# Binding a Bacteroidota N-acetyltransferase

This site asks one binder to satisfy two kinds of chemistry: a helical face where greasy and aromatic side chains lie among lysines, and neighboring loops and strands that mix aromatic rings with acidic groups. Burying the nonpolar surface is generally useful, but charged and polar groups need partners or access to water.

The target was an N-acetyltransferase from Bacteroidota, possibly a single domain: MEMENVSKINLQDINEVMCLIKEAISEMENNEISQWDDVYPNYKIVFDDIDTEAMFGIYKNLELAGIVVLDKNQSPEYSSVEWELNNDSPLVMHRLCVRPKFQGQGIAKQLLKFSEQFANNNSYTSIRLDAFSGNPSALNLYENNGYLKRGTVTFRKGDFYCYEKTL

The starting design, and first lead, was an 80-residue minibinder: SSSESEEDRDERNRRRDRRGRRNSREEIVSLFRAMMKVVRRQVKGMSGEEAARIRLENIASFIEFMGLPDPEELLRILNQ

Computed backbone of the complex, before any changes:
């Protein structure tokens, strides 16, 4: 398996990121997964992810194939979840997304492994994330890669399962 | 006033749904100017025709992704 490059996304690529997101929204809608829309994630959210150097992307054949956002920002709802590690500053993963034409090629798992290596290299001892309860592909990805469900939170689109992996 | 109350209610709704919200005018202006600063660096040293094309493409994308109805709305926002 050839190693795909994962690199920090720069603002000059924001339009390609927005295209990837629109394609993902359309594909999810075709599968009746009402997770994302024009309110979230919107241009400002993506701009802030990139401007704070929190967005990373993987390229295939010079085309952006997938993204992930890594930072310390926790939704306030996370305070209601019984996490295993509460004494740390966890890394939080957001907006993991693979462009539809590149799905089924292990790219999401590559981004997940990158995120875990990023966490280790920056002295994080756990990763926290939430995943839409109506998106079985995302739930399976995390559960098959050592993430444990710690609780459920509710956002605008419905219930999201909170996952944790201790590193 | 009732207009302030409506704006305050909309802001609370956007905060309660912290996963996203509509952009304020000030945010749109700030984002546009930041985007154009990046574009100016990108086109440095290009022909005038190629630079103009890249600027127009980026402006059109911004209008689309911000959910603005047309370029006139962007101009109205920038001129206030």

All structures and binding effects here were computed, and none was measured. Each mutant was built from the current lead and compared with it. Mutations always refer to the binder.

## The loop and its neighboring helices

The first mutant combined R18K, in the loop beside target F155, with F65R in helix 3, where phenylalanine lay against target N15, M18, K22 and Y43. The predicted effect on binding was strongly detrimental, with no reliable placement of the binder. A positive charge beside target K22 may have been a poor substitute for the ring.

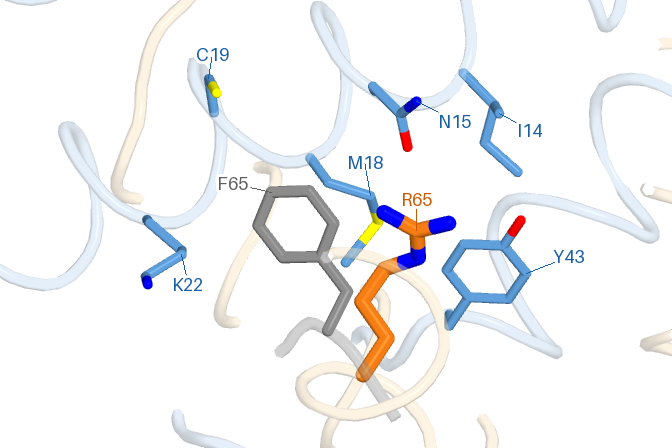
F65R overlaid on the earlier pose near target M18, K22 and Y43, with the old side chain gray, the new one orange and target residues blue. Only one of the repeated predictions is pictured each time, with dashes for its possible hydrogen bonds; the text counts only contacts that most of the models share.

R21Y removed a positive charge near target K44, and E27G removed a helix 2 side chain resting on that lysine. When they were modeled, the complex was destabilized. Y21 only grazed the target and G27 lost contact, so any relief of repulsion was apparently outweighed.

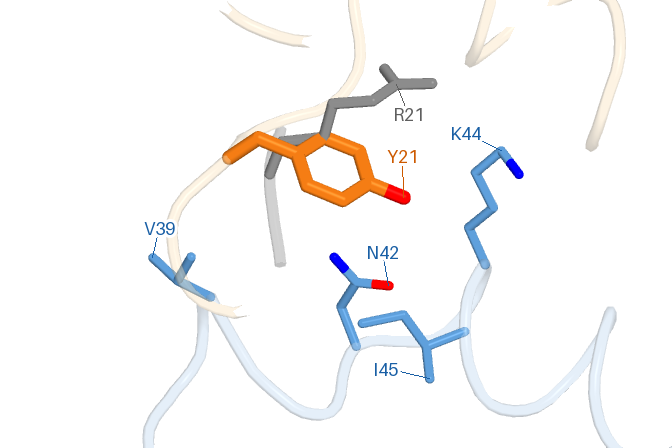
R21Y near target V39, N42 and K44.

R16A and R19W replaced loop arginines that skimmed target E77 and target V39 and F155, respectively, while V38I altered a helix 2 contact with target L11 and Q12. The prediction was improved binding, and this became the current lead. A16 made no steady contact and I38 kept the valine's partners. W19 hydrogen-bonded to target E77 and lay against T154, F155 and R156. Its broad ring and NH donor plausibly suited this mixed patch, although no mutation was isolated.

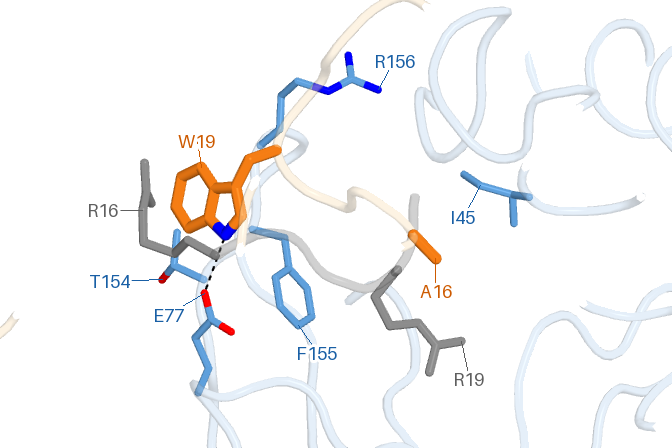
R19W and R16A near target E77, F155 and R156, with the old binder overlaid on the new pose.

R15P changed a loop residue brushing target P76, and L31M one seated against target Y43, K44 and F47. The computed effect was favorable, and both were carried forward. P15 settled against target P76, M31 kept the leucine's neighbors, and binder R18 gained a hydrogen bond to target Y40, though binder R22 lost its salt bridge to target D38. Proline may have helped organize the loop.

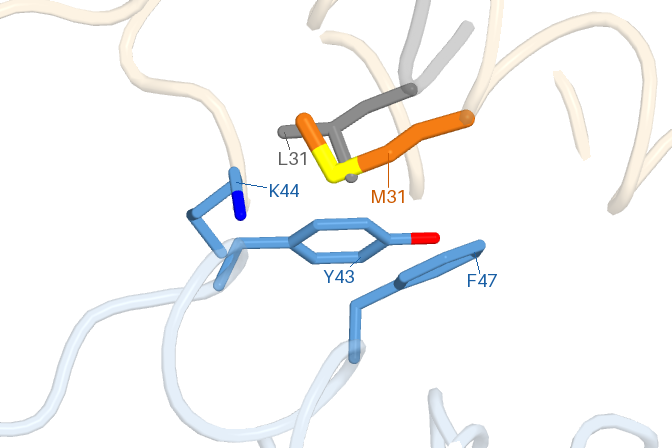
L31M beside target Y43, K44 and F47.

## The loop arginine and the helical face

Binder R18 now touched target Y40 and F155 and formed a salt bridge with D130. R18T was combined with N23Y, beside target K44, and A34L, beside target F47. Against the current lead, this mutant lost on predicted affinity. The pose changed: T18 lost contact, while Y23 reached target N42 and the Y43 backbone, and L34 reached target L11. These additions apparently did not compensate.

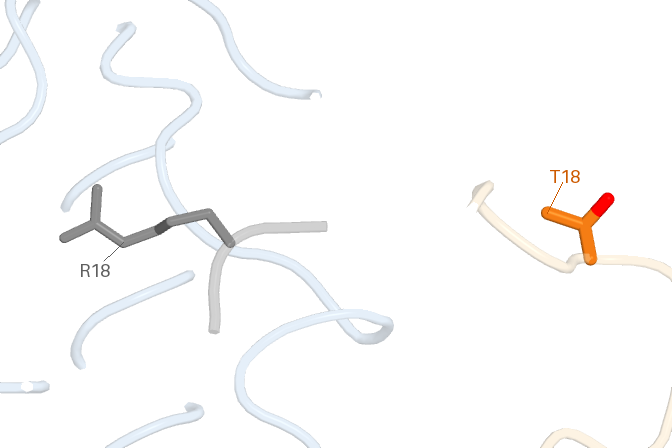
R18T, with the old binder overlaid on the new pose.

R18K came next, with N58S and E64K at helix 3 positions that had hydrogen-bonded to target N15 and ion-paired with target K22. The modeled effect was strongly detrimental. K18 kept the salt bridge to target D130 but not the hydrogen bond to Y40, and S58 and K64 both disengaged. Serine was probably too short, and lysine would be repelled by target K22.

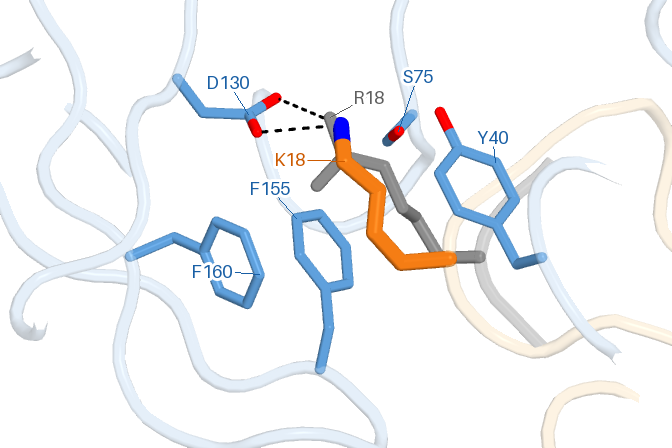
R18K among target Y40, D130, F155 and F160.

N23Q and E27V changed residues touching target K44, and A34G one touching target F47. In the model, the complex was greatly destabilized and had no dependable pose. Valine and glycine both favor helices less than the residues they replaced, which may have weakened helix 2.

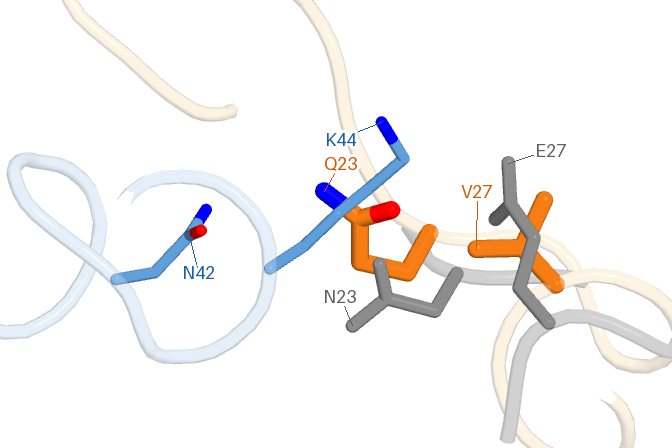
N23Q and E27V near target N42 and K44.

D17S altered a loop residue hydrogen-bonded to target S75, and M66N a helix 3 residue against target Y43. The calculation gave poorer binding. S17 merely brushed target I45, N66 stayed against Y43, and binder F65 lost contact with target N15. The missing hydrogen bond may have mattered in this loop.

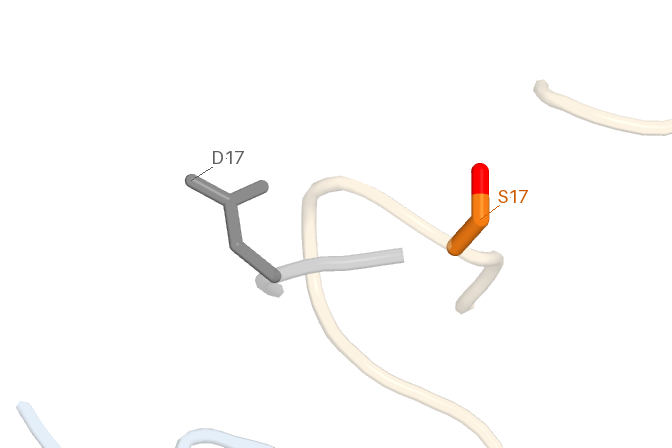
D17S, with the old binder overlaid on the new pose.

G20P, A34Q and M35R changed residues that respectively grazed target V39, touched F47, and grazed L11 and Y43. The predicted effect was about neutral, so the lead stayed. P20 and Q34 kept their neighbors and R35 reached target I14, suggesting that these positions had room for variation.

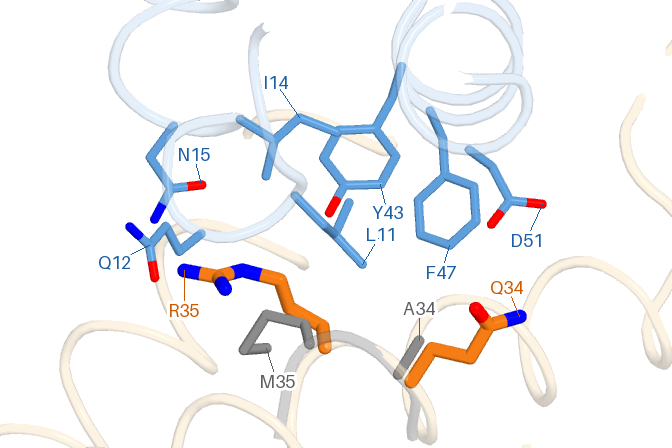
M35R and A34Q near target L11, I14 and F47.

## The aromatic patches

R18F removed the arginine paired with target D130, and F65V shrank the ring beside target M18 and Y43. This mutant lost heavily on predicted affinity and could not be placed reliably. Phenylalanine cannot form a salt bridge, and valine probably covered too little surface.

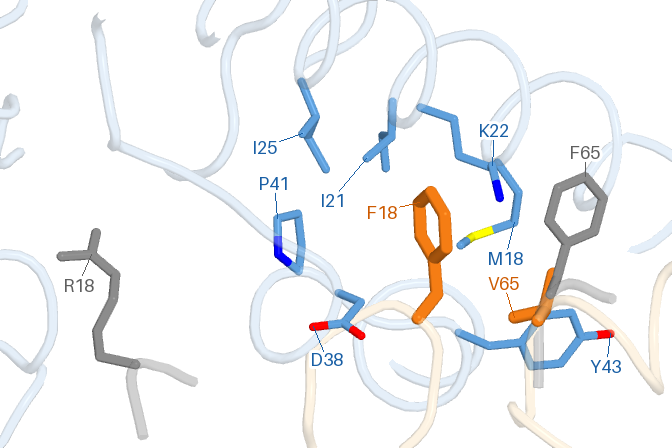
R18F and F65V overlaid on the earlier pose near target M18, K22 and Y43.

A16R changed a residue skimming target Y40 and I45, W19Y the ring against target F155 and R156, and F65L the ring beside target M18 and Y43. The computed effect was strongly detrimental. R16 reached target V39 and N42, and L65 kept the phenylalanine's partners. Y19 hydrogen-bonded to target E77 but left F155 and R156, and binder R18 lost its hydrogen bond to target Y40. Smaller side chains may have filled both patches less well.

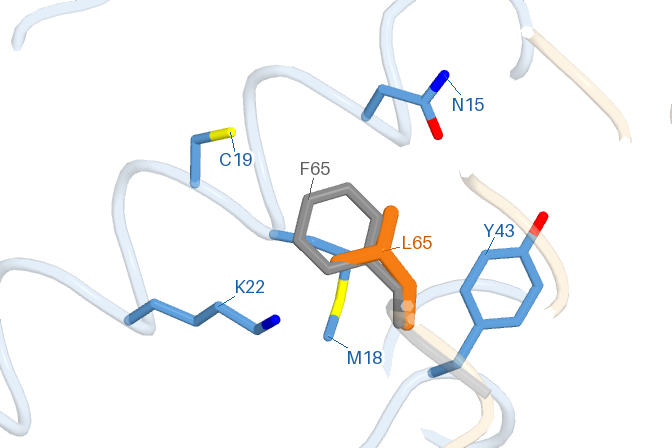
F65L beside target N15, M18, K22 and Y43.

R18G deleted the side chain paired with target D130, while S61R enlarged a helix 3 residue grazing target N15. The modeled complex was essentially unaffected in stability, and the lead stayed. The pose shifted, G18 made no steady contact, and R61 lay against target N15. R18 was therefore not indispensable, perhaps because the new contact or pose compensated.

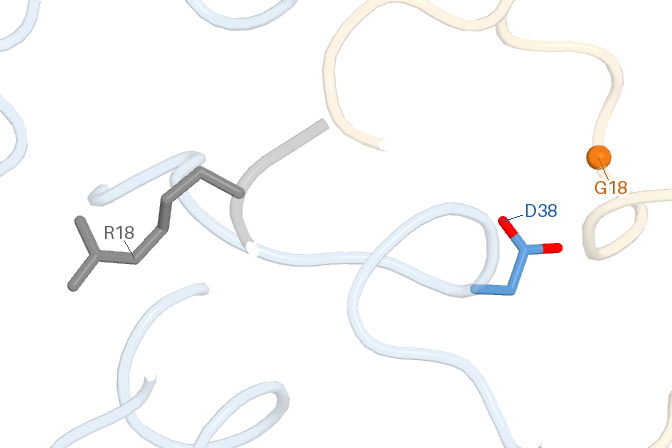
R18G near target D38, with the old binder overlaid on the new pose.

R18F, again at the target D130 contact, was joined by M31A, against target Y43, K44 and F47, and I38T, against target L11 and Q12. The prediction was far poorer binding, without a trustworthy pose. Helix 2 probably lost useful nonpolar surface.

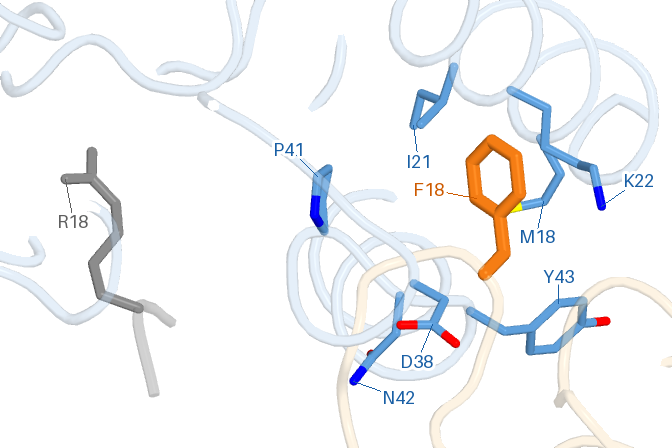
R18F overlaid on the earlier pose near target D38, P41 and Y43.

## The loop and the surface around target K44

P15I replaced the proline against target P76, and E27W the glutamate against target K44. The computed effect was highly unfavorable, and no convincing pose emerged. A looser loop or a bulky ring replacing the acid could have been responsible.

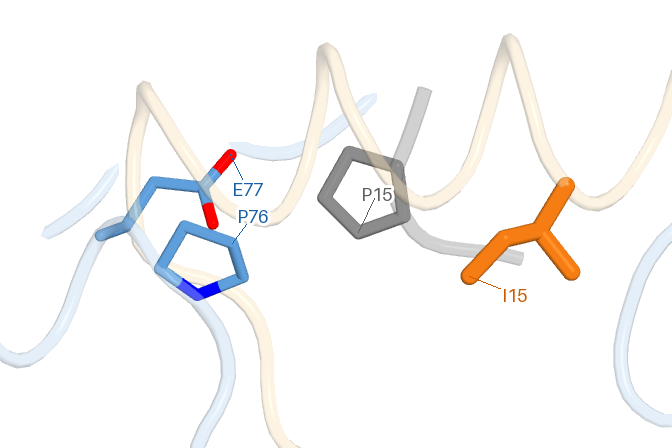
P15I overlaid on the earlier pose near target P76 and E77.

D17W and R18F replaced loop residues bonded to target S75 and D130, while M31Q changed the methionine against target Y43 and F47. This mutant lost badly on predicted affinity, and its placement was uncertain. It plausibly mismatched both regions, putting rings at polar contacts and an amide at a greasy one.

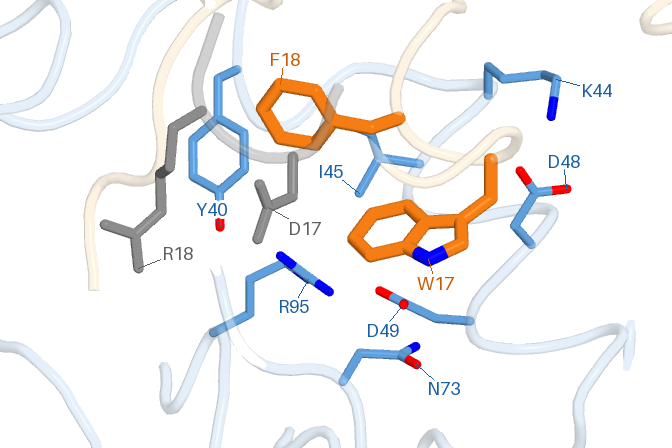
R18F and D17W overlaid on the earlier pose near target Y40, K44 and I45.

Another mutant combined R18F, at the target D130 contact, with M31I and F62V, both at positions touching target Y43. The predicted effect was strongly detrimental, again without a reliable pose. Beta-branched side chains may have fitted poorly around target Y43, although R18F could also have contributed.

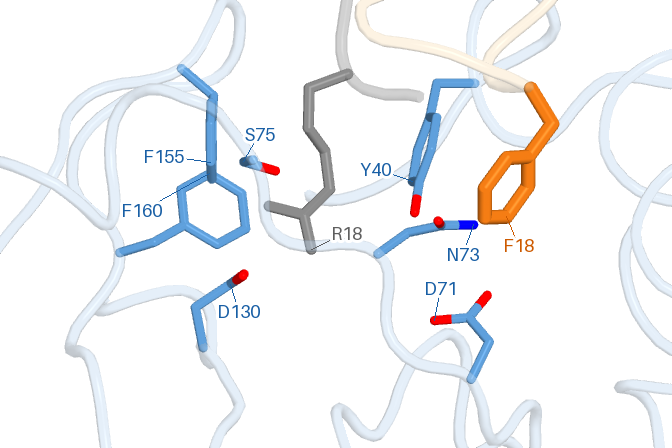
R18F overlaid on the earlier pose near target Y40, D130 and F155.

D17S and M66N, at the target S75 and Y43 contacts, returned with N23P, beside target K44. When modeled, the complex was stabilized, and this became the lead. S17 brushed target P76 and E77, while P23 and N66 kept their predecessors' partners. Binder R21 moved away from target K44 and formed a backbone hydrogen bond with N42, and binder R22 regained its salt bridge to target D38. Because the pair had fared worse without it, N23P made the difference in this background, probably by shaping the loop.

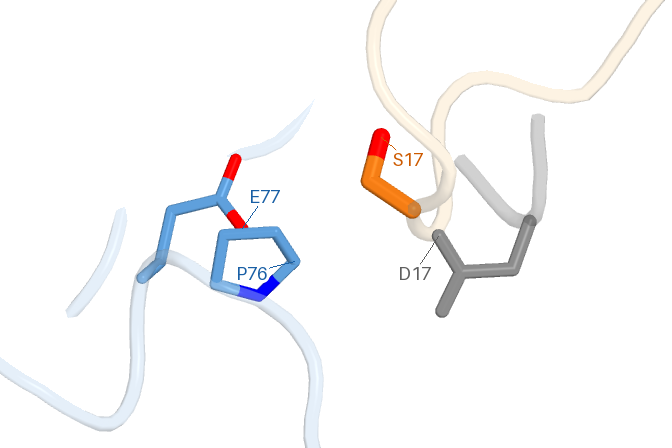
D17S near target P76 and E77, with the old binder overlaid on the new pose.

## What this target wants

That last mutant was the best overall, with a confidently modeled interface and far better predicted binding than the start. It carried R15P, R16A, D17S, R19W, N23P, L31M, V38I and M66N.

Its sequence was: SSSESEEDRDERNRPASRWGRRPSREEIVSMFRAMMKIVRRQVKGMSGEEAARIRLENIASFIEFNGLPDPEELLRILNQ

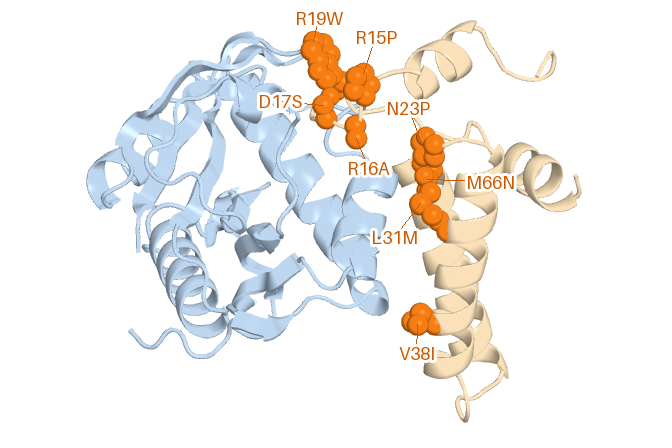
The final complex, with the target pale blue, the binder pale orange and side chains that differ from the start as orange spheres.

On the helices, the predictions favored nonpolar side chains at binder 31 and 38 and aromatic rings at 62 and 65, covering target L11, M18, Y43 and F47. They also favored keeping binder E27 and E64 by target K44 and K22, and binder N58 by target N15.

In the binder loop, they favored tryptophan at 19 against target E77, F155 and R156, prolines at 15 and 23, and arginines at 18 and 22 facing target D130 and D38, although one mutant tolerated losing R18.

They argued against phenylalanine at binder 18, smaller side chains at 62 or 65, and positive charge facing target K22. Because mutations always came in groups, most of these preferences remained inferences.